# Antibody Fv variants against a stress-response A/B barrel protein

The target was a bacterial stress-response A/B barrel domain-containing protein.

Target sequence: MLETGPVGKVRNACKRCKIGLEMLVHIVCWKYTPETTPAQREEHIARLRVLPNIIPNIVSFEVGADVLHLERSFDTGLVVKYPDRADLDLYTDHPEHQKVAALGKEIADKVVSVDFFV

Starting Fv (heavy chain H: and light chain L:, each numbered sequentially; target residues unprefixed): VH: EVQLVQSGAEVKKPGESLKISCKGSGYPFNFGSIGWVRQMPGKGLEWMGDIKLKESETTYSEKFKVQVTISADKSISTAYLQWSSLKASDTAMYYCARGRWFYDSDDRYVLEYWGQGTLVTVSS VL: DIVMTQTPLSLSVTPGQPASISCRSSQSLVDDYGKNYLHWYLQKPGQSPQLLIYKASILDSGVPDRFSGSGSGTDFTLKISRVEAEDVGVYYCSQNLQSPLTFGQGTKVEIK

Computed backbone of the complex, before any changes:
Amino acid sequence: MLETGPVGKVRNACKRCKIGLEMLVHIVCWKYTPETTPAQREEHIARLRVLPNIIPNIVSFEVGADVLHLERSFDTGLVVKYPDRADLDLYTDHPEHQKVAALGKEIADKVVSVDFFV
Amino acid sequence: EVQLVQSGAEVKKPGESLKISCKGSGYPFNFGSIGWVRQMPGKGLEWMGDIKLKESETTYSEKFKVQVTISADKSISTAYLQWSSLKASDTAMYYCARGRWFYDSDDRYVLEYWGQGTLVTVSS
Amino acid sequence: DIVMTQTPLSLSVTPGQPASISCRSSQSLVDDYGKNYLHWYLQKPGQSPQLLIYKASILDSGVPDRFSGSGSGTDFTLKISRVEAEDVGVYYCSQNLQSPLTFGQGTKVEIK
């Protein structure tokens, strides 16, 4: 073991655990419509991946396409961690997030989410 | 790039019918919403109604509900505003605008991008 | 319908000076989660309206930070810290807490 990049990010998360603050985990999954094209899916993921570069106070940000393609599988998944509820609200209301979220809502049949403290 | 291109200016007489158009490109038009806004000469903005293209569902302001019909043709990414019988009081600029849904609301949007407007003049 | 009332209806500003526009609604624009559904649009001369501020205080992308919005409930304010020539036009507040969407009368901002 092995790679320096992933290990470095794990060490940053551990420093925040030492502060004793609750962290907020935000999970979203999209199931696209049958009419949604592969290009639209790729654009949606690409625009999501830009958000941590422009929206502050994000602890971690992961997004990607589903690889299992099971009957119960959704198509795209997102996991974001924030220091607290205020940072989630800042992200939610941010104009760049709102634009990407609107695209996701338009091209999806179903969007599900859960938000919880750890 | 998002574009909403509206049909050209119209000069009509009272009693005539009219259908003006709003063609969208550069975004997933058929999943979005299009609102229509009237601006009478020298006056402010009035929301007339919208169409939610994914559901093909229309909503009208009560002021305009019996005066106009909002519709769309998804095959050509075009929304329409239509009068069966124009009045002189229909003289105005008419805008279409793309609604951008709020992430944290089920049914609310802002009018993010606007067409260039269609001037309708109704005179005898 | 929720009535939106703007003051002043016209404003003449020396370049570089601040400007302030008030918007009052006939009913509270706050939802159950404390979010205000009050928005500001600018219509520059000869142009279509453009979105400026949403949910009372959030600048849309590309809007200069000399613009700010504040307020809650029924009373809202748009401020321009230093007015520039490109800021001339008619400013409209708007609500979409409930249908139908309604606009204020507009505030015309001019450079003197």
């Amino acid at each position: 073991m092995l790679e320096t990049g992933p290990v470095g990010k794990v060490r940053n998360a551990c420093k925040r655990c030492k502060i004793g603050l609750e962290m907020l985990v935000h999970i979203v999954c999209w199931k696209y419509t049958p009419e949604t094209t592969p290009a639209q899916r790729e654009e949606h993921i690409a625009r999501l991946r830009v958000l941590p570069n422009i929206i502050p106070n994000i602890v971690s940000f992961e997004v990607g396409a589903d690889v299992l393609h099971l009957e119960r599988s959704f198509d795209t998944g997102l996991v974001v961690k924030y220091p607290d509820r205020a940072d989630l609200d800042l992200y939610t209301d941010h104009p760049e997030h709102q634009k990407v979220a609107a695209l996701g809502k338009e091209i999806a049949d179903k969007v599900v989410s859960v938000d919880f403290f750890v | 790039e998002v574009q909403l291109v509206q049909s050209g200016a119209e000069v009509k007489k009272p009693g005539e019918s009219l259908k003006i158009s709003c063609k969208g490109s550069g975004y997933p038009f058929n999943f979005g919403s299009i609102g229509w806004v009237r601006q009478m000469p020298g006056k402010g903005l009035e929301w007339m109604g919208d169409i939610k293209l994914k559901e093909s569902e229309t909503t009208y302001s009560e002021k305009f509900k019996v005066q106009v019909t909002i519709s769309a043709d998804k095959s050509i990414s075009t929304a329409y505003l239509q009068w069966s019988s124009l009045k002189a009081s229909d003289t105005a600029m008419y805008y279409c605008a793309r609604g951008r849904w709020f992430y944290d609301s089920d049914d609310r949007y802002v009018l993010e991008y606007w067409g260039q407007g269609t001037l309708v003049t109704v005179s005898s | 319908d929720i009535v939106m009332t703007q003051t002043p209806l016209s404003l003449s500003v020396t370049p570089g000076q601040p400007a302030s526009i008030s918007c009052r609604s006939s009913q509270s624009l706050v939802d159950d989660y404390g979010k205000n559904y009050l928005h500001w649009y600018l219509q520059k001369p000869g142009q279509s309206p453009q979105l400026l501020i949403y949910k009372a205080s959030i600048l849309d992308s590309g809007v200069p930070d000399r613009f700010s919005g504040s307020g809650s409930g029924t009373d809202f304010t748009l401020k321009i810290s230093r007015v520039e020539a490109e800021d001339v036009g008619v400013y409209y507040c708007s609500q979409n807490l409930q249908s139908p969407l309604t606009f204020g009368q507009g505030t015309k901002v001019e450079i003197k």

All structures and outcomes here were computed rather than measured, and real binding may differ.

## Variant 1: H:Phe102→Leu

With H:Phe102→Leu, the predicted interface was likely equal to that of the starting template, which was kept. In CDR-H3, phenylalanine had grazed the target's Gln98 and Lys105, while leucine grazed only Lys105. The L:Lys35 salt bridge to Asp93 was lost, as were hydrogen bonds from H:Tyr103 to Gln98 and L:Tyr54 to Asp93, at no evident cost.

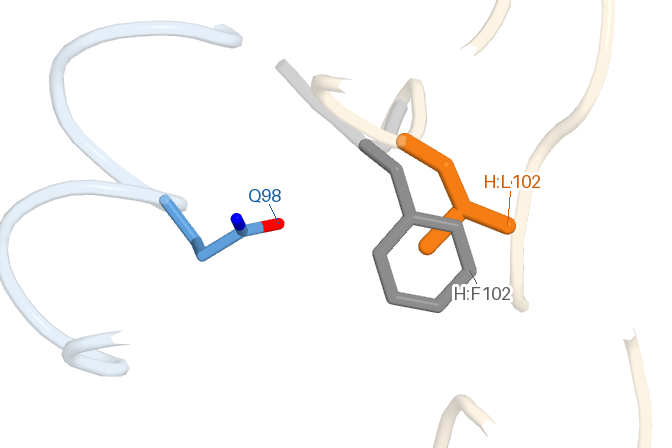
H:Phe102→Leu near Gln98, with the old side chain gray, the new one orange and the target blue. In every panel, a dashed line is a polar contact in that particular model; the text follows the consensus of the predictions, so the two can differ.

## Variant 2: H:Phe31→Glu

Against the template, H:Phe31→Glu likely lost on predicted binding. The CDR-H1 ring had rested against Thr33, Glu35, Glu106 and Ile107, whereas the glutamate variant could not be placed reliably. Losing nonpolar packing and adding an acid near two target acids may both have hurt.

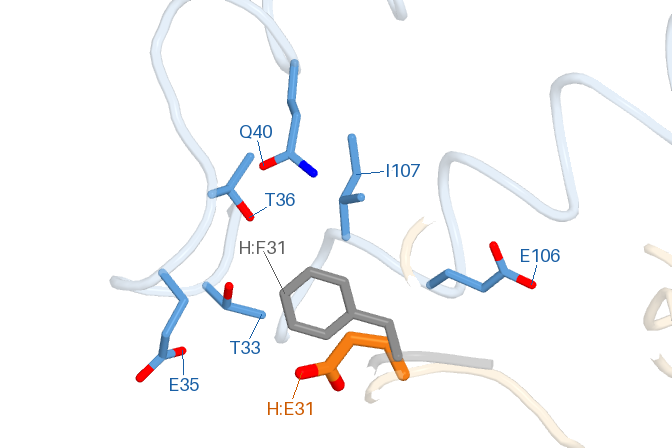
H:Phe31→Glu among the target's Thr33, Glu35, Glu106 and Ile107.

## Variant 3: H:Arg98→Phe

Once H:Arg98→Phe was introduced, the Fv was predicted to bind neither more tightly nor more weakly, and the template stood. The CDR-H3 salt bridge to Glu106 disappeared, and phenylalanine found no consistent partner. H:Pro28 left Leu103 and Ile107, while H:Phe31 traded Ile107 for Lys105. The salt bridge therefore seemed dispensable in this setting.

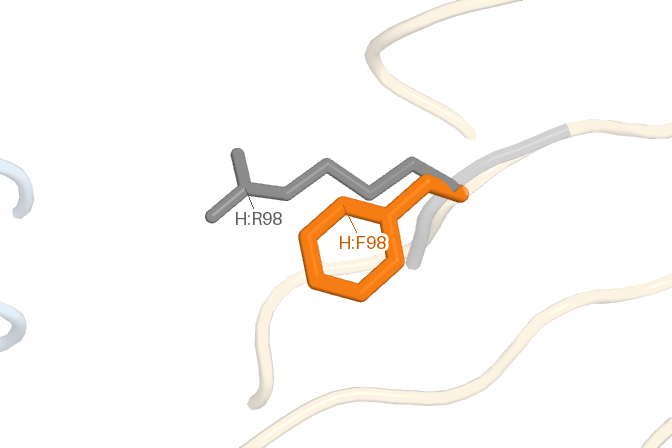
H:Arg98→Phe, with the old binder overlaid on the new pose and no target residue close enough to draw.

## Variant 4: L:Tyr54→Lys

The modelled interface for L:Tyr54→Lys was likely worse than the template's. This framework tyrosine had hydrogen-bonded to the Asp93 backbone and lain against Pro95 and Gln98. With lysine the pose was uncertain; a flexible, charged chain was perhaps a poor cover for that surface.

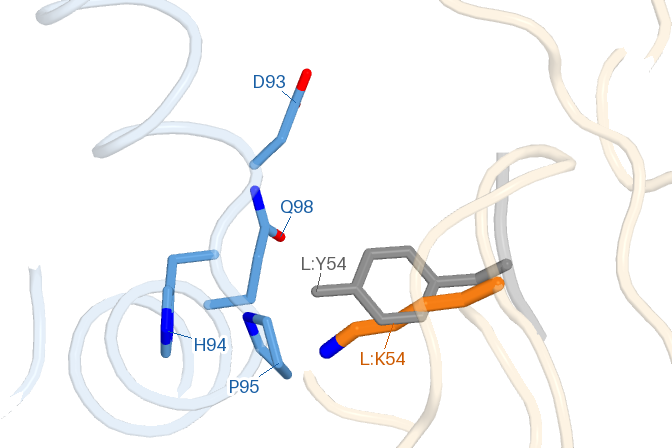
L:Tyr54→Lys overlaid on the template's pose, beside the target's Asp93, His94, Pro95 and Gln98.

## Variant 5: L:Ile58→Lys

L:Ile58→Lys likely lost to the template on computed binding. The CDR-L2 isoleucine had leaned on Asp93, and lysine gave no dependable pose. A nearby target acid was apparently not enough to make a positive charge useful.

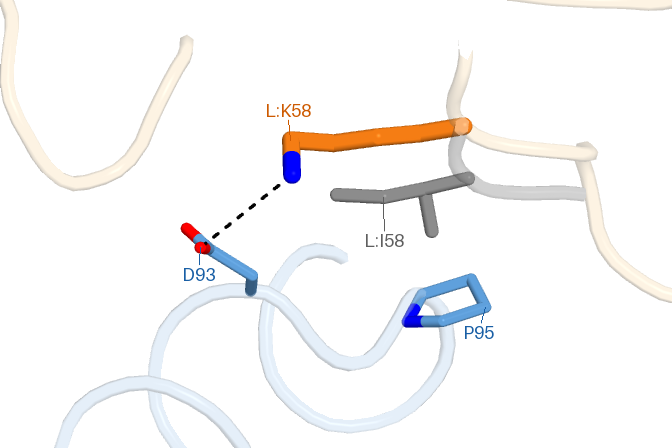
L:Ile58→Lys beside the target's Asp93 and Pro95.

## Variant 6: H:Phe102→Tyr

With H:Phe102→Tyr, the Fv became a weaker binder in the prediction. Phenylalanine had only brushed Gln98 and Lys105, and the tyrosine variant's placement was unresolved. Since leucine had been tolerated, the polar hydroxyl was a possible cause.

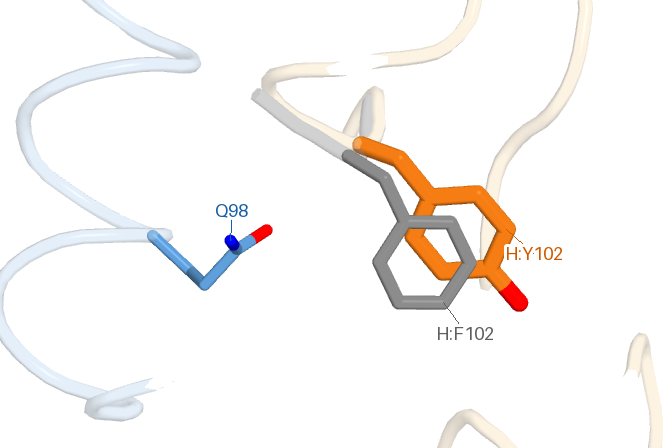
H:Phe102→Tyr near the target's Gln98.

## Variant 7: L:Leu59→Gln

The predicted interface for L:Leu59→Gln likely matched the template's, and the edit was not kept. Both side chains just skimmed Pro95, suggesting that this CDR-L2 position was too peripheral for polarity to matter much.

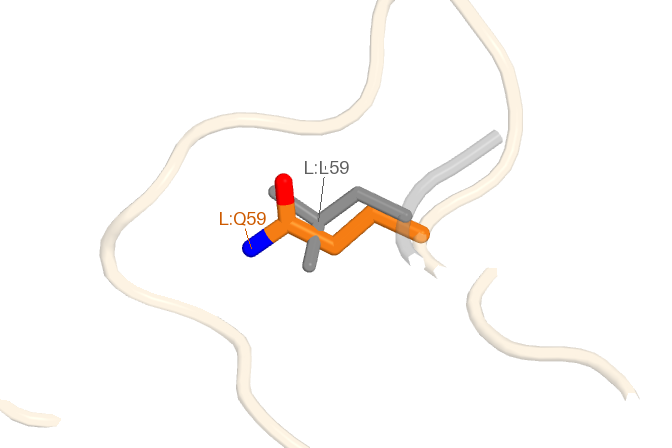
L:Leu59→Gln, with no target residue near enough to show.

## Variant 8: H:Phe102→His

Against the template, H:Phe102→His likely fell behind on predicted binding. Phenylalanine's faint contacts with Gln98 and Lys105 gave way to an uncertain pose. As with tyrosine, a more polar ring seemed unwelcome.

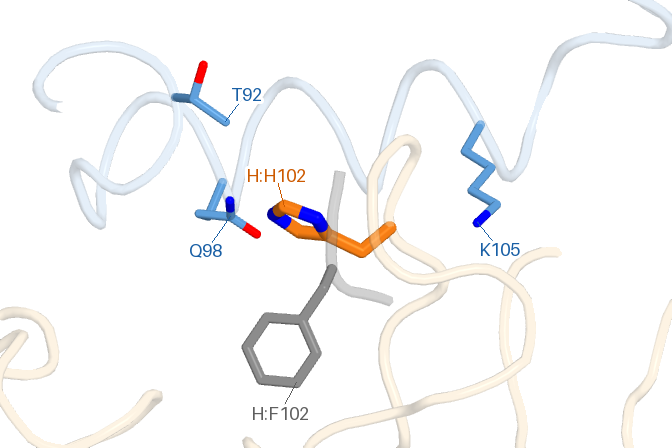
H:Phe102→His overlaid on the template's pose, with the target's Thr92, Gln98 and Lys105.

## Variant 9: L:Tyr54→Leu

After L:Tyr54→Leu, expected binding was neither tighter nor weaker, so tyrosine stayed. The pose was unreliable, leaving the fate of the Asp93, Pro95 and Gln98 contacts unknown. Tentatively, an uncharged, hydrophobic side chain suited this spot better than lysine had.

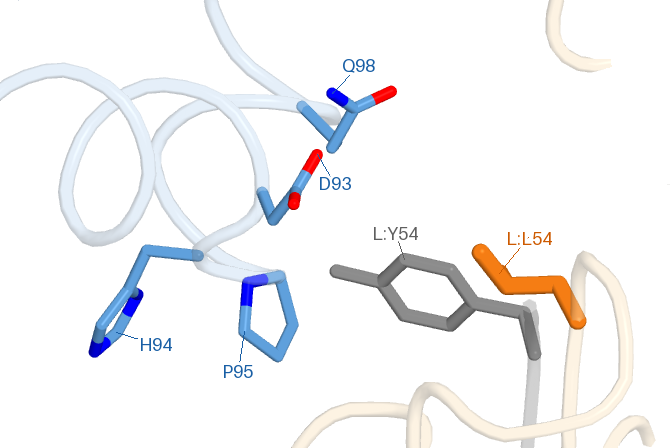
L:Tyr54→Leu beside the target's Asp93, His94, Pro95 and Gln98.

## Variant 10: H:Tyr103→Pro

The computed interface for H:Tyr103→Pro was likely better than the template's, and the edit was carried forward. Tyrosine had packed against Thr92, His97 and Ala101, with a backbone hydrogen bond to Gln98. Proline lacked that bond but sat against the helical residues His97, Gln98 and Ala101. Its compact ring may have fitted the helix better while stiffening CDR-H3.

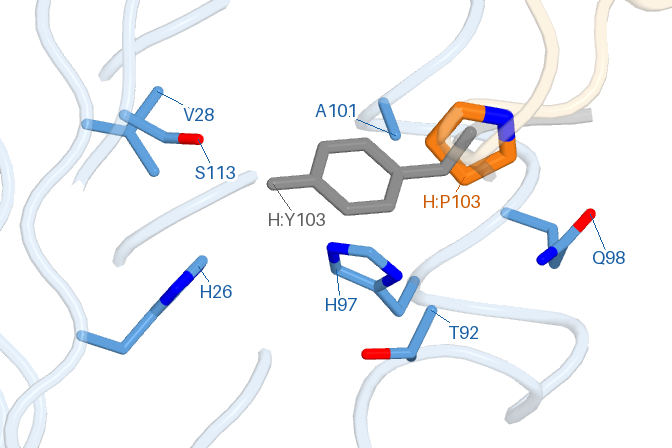
H:Tyr103→Pro with target residues including Thr92, His97, Gln98 and Ala101.

## Variant 11: H:Trp101→Pro

Against the new template, H:Trp101→Pro likely won on predicted binding by a wide margin and was adopted. Tryptophan had rested on Lys105 alone, whereas proline met Ala102, Lys105 and Glu106. H:Asp104 no longer sat near the like-charged Asp93, although H:Arg100 lost its Gln98 contact and H:Asp106 its backbone hydrogen bond to Lys105. A closer fit of CDR-H3 to the helix, with less repulsion, plausibly outweighed those losses.

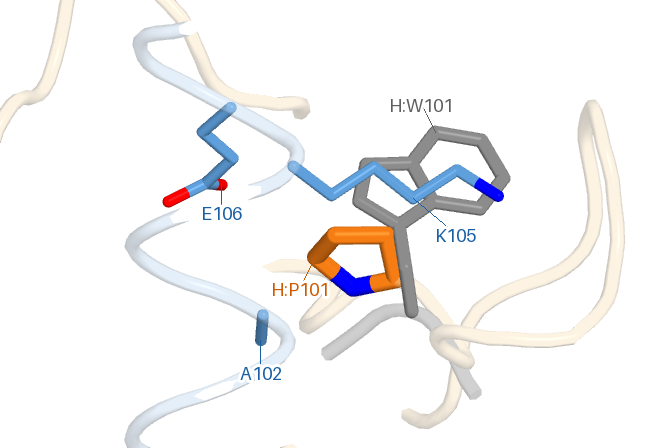
H:Trp101→Pro beside the target's Ala102, Lys105 and Glu106.

## Variant 12: H:Pro101→Gln

Once H:Pro101→Gln was introduced, the Fv became a weaker predicted binder. Proline's packing on Ala102, Lys105 and Glu106 shrank to glancing contact with the first two. H:Arg100 regained Gln98 and L:Tyr54 gained a hydrogen bond to the Asp93 backbone, but these apparently could not replace proline's fit.

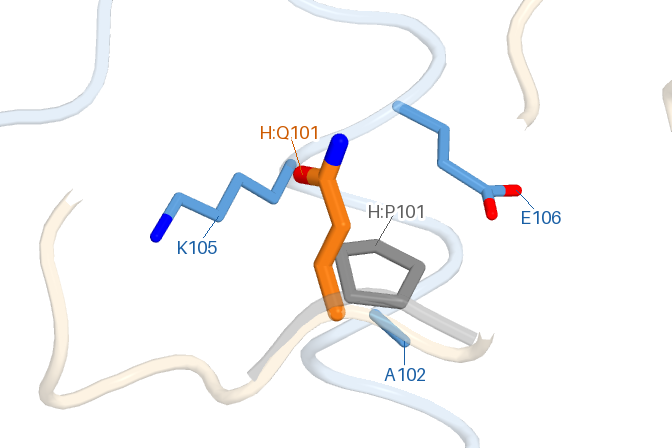
H:Pro101→Gln beside the target's Ala102, Lys105 and Glu106.

## Variant 13: L:Ile58→His

For L:Ile58→His, the modelled interface was likely better, and the edit joined the template. Histidine lay against Asp93 as isoleucine had, and L:Tyr54 gained a hydrogen bond to that residue's backbone. A compact polar ring may have suited the aspartate better than nonpolar isoleucine or long, flexible lysine.

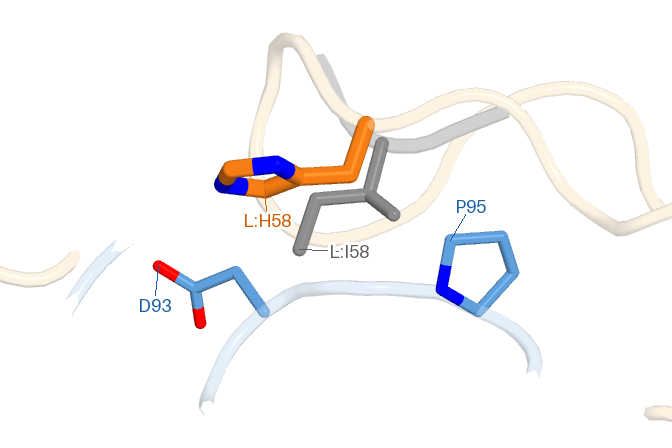
L:Ile58→His next to the target's Asp93 and Pro95.

## Variant 14: H:Pro103→Tyr

The reversion H:Pro103→Tyr likely lost to the template on expected binding. Proline had been touching Gln98 and Ala101, and tyrosine returned to Thr92, His97 and Ala101. H:Arg100 came near the positive charge of Lys99, and L:Ser61 lost a hydrogen bond to that lysine. The bulkier ring may thus have shifted the surrounding interface unfavorably.

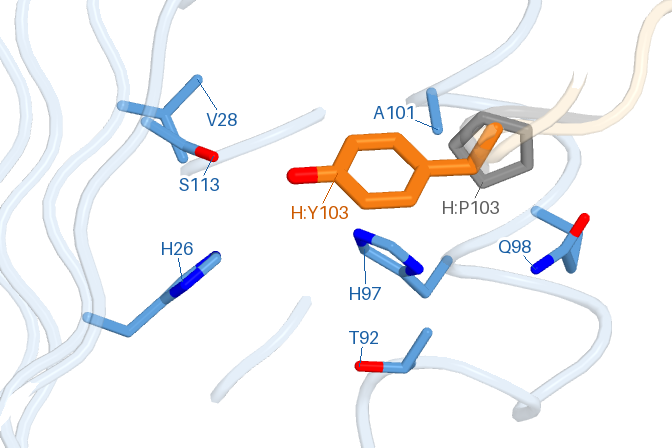
H:Pro103→Tyr with target residues including Thr92, His97, Gln98 and Ala101.

## Variant 15: H:Gly99→Leu

With H:Gly99→Leu, the Fv became a tighter predicted binder and the new template. Like glycine, leucine made only marginal contact with Glu106, but H:Pro101 gained packing against Lys105 in this comparison. The benefit was probably indirect, perhaps from restraining CDR-H3 where glycine had left it flexible.

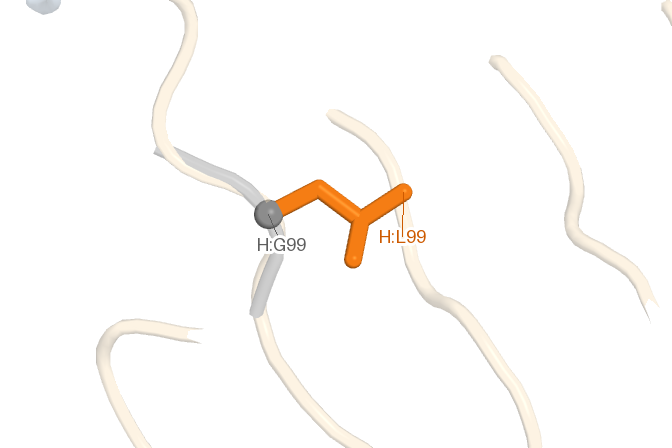
H:Gly99→Leu, with no target residue within drawing range.

## Variant 16: H:Phe102→Asn

The predicted interface for H:Phe102→Asn was likely far worse than the template's. Both residues made a backbone hydrogen bond to Lys105, and H:Asp106 even gained a salt bridge to it. The contacts did not explain the drop, although it echoed the other polar replacements here.

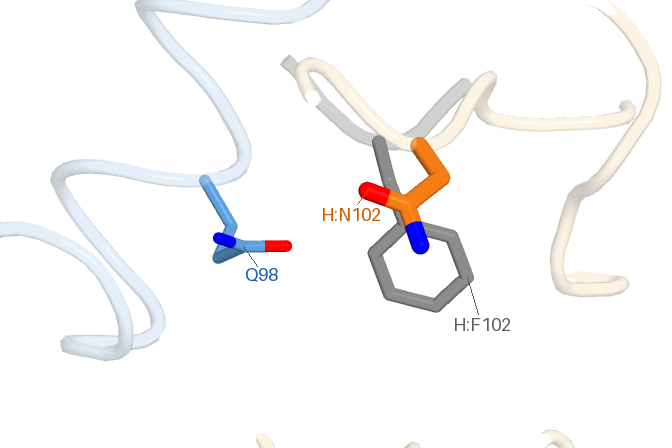
H:Phe102→Asn near the target's Gln98.

## Variant 17: H:Arg100→Met

Against the template, H:Arg100→Met likely lost on modelled binding and was set aside. Methionine kept the CDR-H3 arginine's packing against Gln98, Lys99 and Ala102, and L:Asp60 gained a salt bridge to Lys99. These contacts left the preference for arginine unexplained.

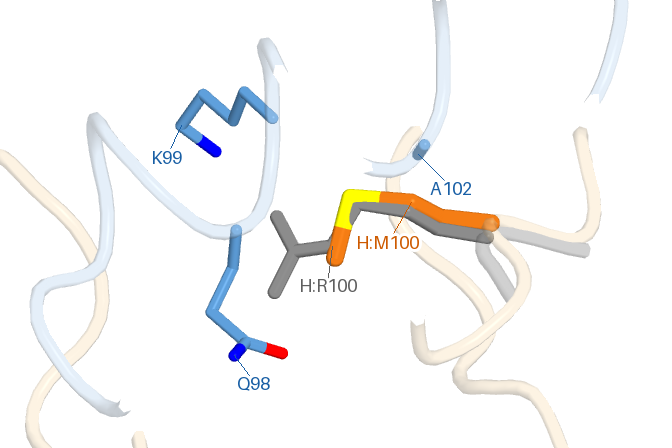
H:Arg100→Met beside the target's Gln98, Lys99 and Ala102.

## H:Gly99→Leu + H:Trp101→Pro + H:Tyr103→Pro + L:Ile58→His

The best design, variant 15, carried these four edits. Its predicted binding was far better than the starting design's, and its interface was modelled with confidence.

Final sequence: VH: EVQLVQSGAEVKKPGESLKISCKGSGYPFNFGSIGWVRQMPGKGLEWMGDIKLKESETTYSEKFKVQVTISADKSISTAYLQWSSLKASDTAMYYCARLRPFPDSDDRYVLEYWGQGTLVTVSS VL: DIVMTQTPLSLSVTPGQPASISCRSSQSLVDDYGKNYLHWYLQKPGQSPQLLIYKASHLDSGVPDRFSGSGSGTDFTLKISRVEAEDVGVYYCSQNLQSPLTFGQGTKVEIK

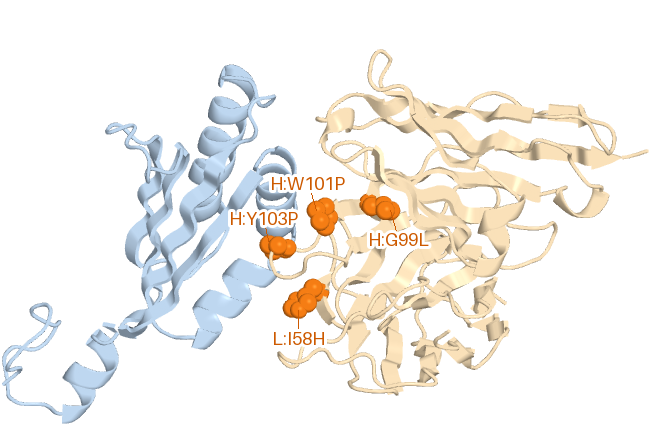
The whole final complex, with the target pale blue, the binder pale orange and side chains that differ from the start as orange spheres.

The predictions favored a compact, probably stiffened CDR-H3 along the target's helical surface from Gln98 to Glu106. Proline was preferred at H:101, the largest gain, and at H:103, with leucine over glycine at H:99 and arginine over methionine at H:100. At H:102, whose final contact was a backbone hydrogen bond, nonpolar phenylalanine or leucine fared best.

Around that loop, the predictions favored H:Phe31 against the patch including Thr33 and Ile107, tyrosine (or, less certainly, leucine) at L:54 by Pro95, and histidine at L:58 on Asp93. The final model also had salt bridges from L:Lys55 to Asp93 and H:Arg98 to Glu106, and hydrogen bonds from H:Lys54 to the Glu106 and Ala108 backbones and from L:Ser61 to Glu96. Of those four binder residues, only H:Arg98 was edited, and it appeared replaceable.

The predictions disfavored glutamate at H:31, lysine at L:54 or L:58, polar side chains at H:102, and large aromatics at H:101 or H:103; glutamine also fell short of proline at H:101. Overall, they seemed to reward close fit to the helix more than added salt bridges.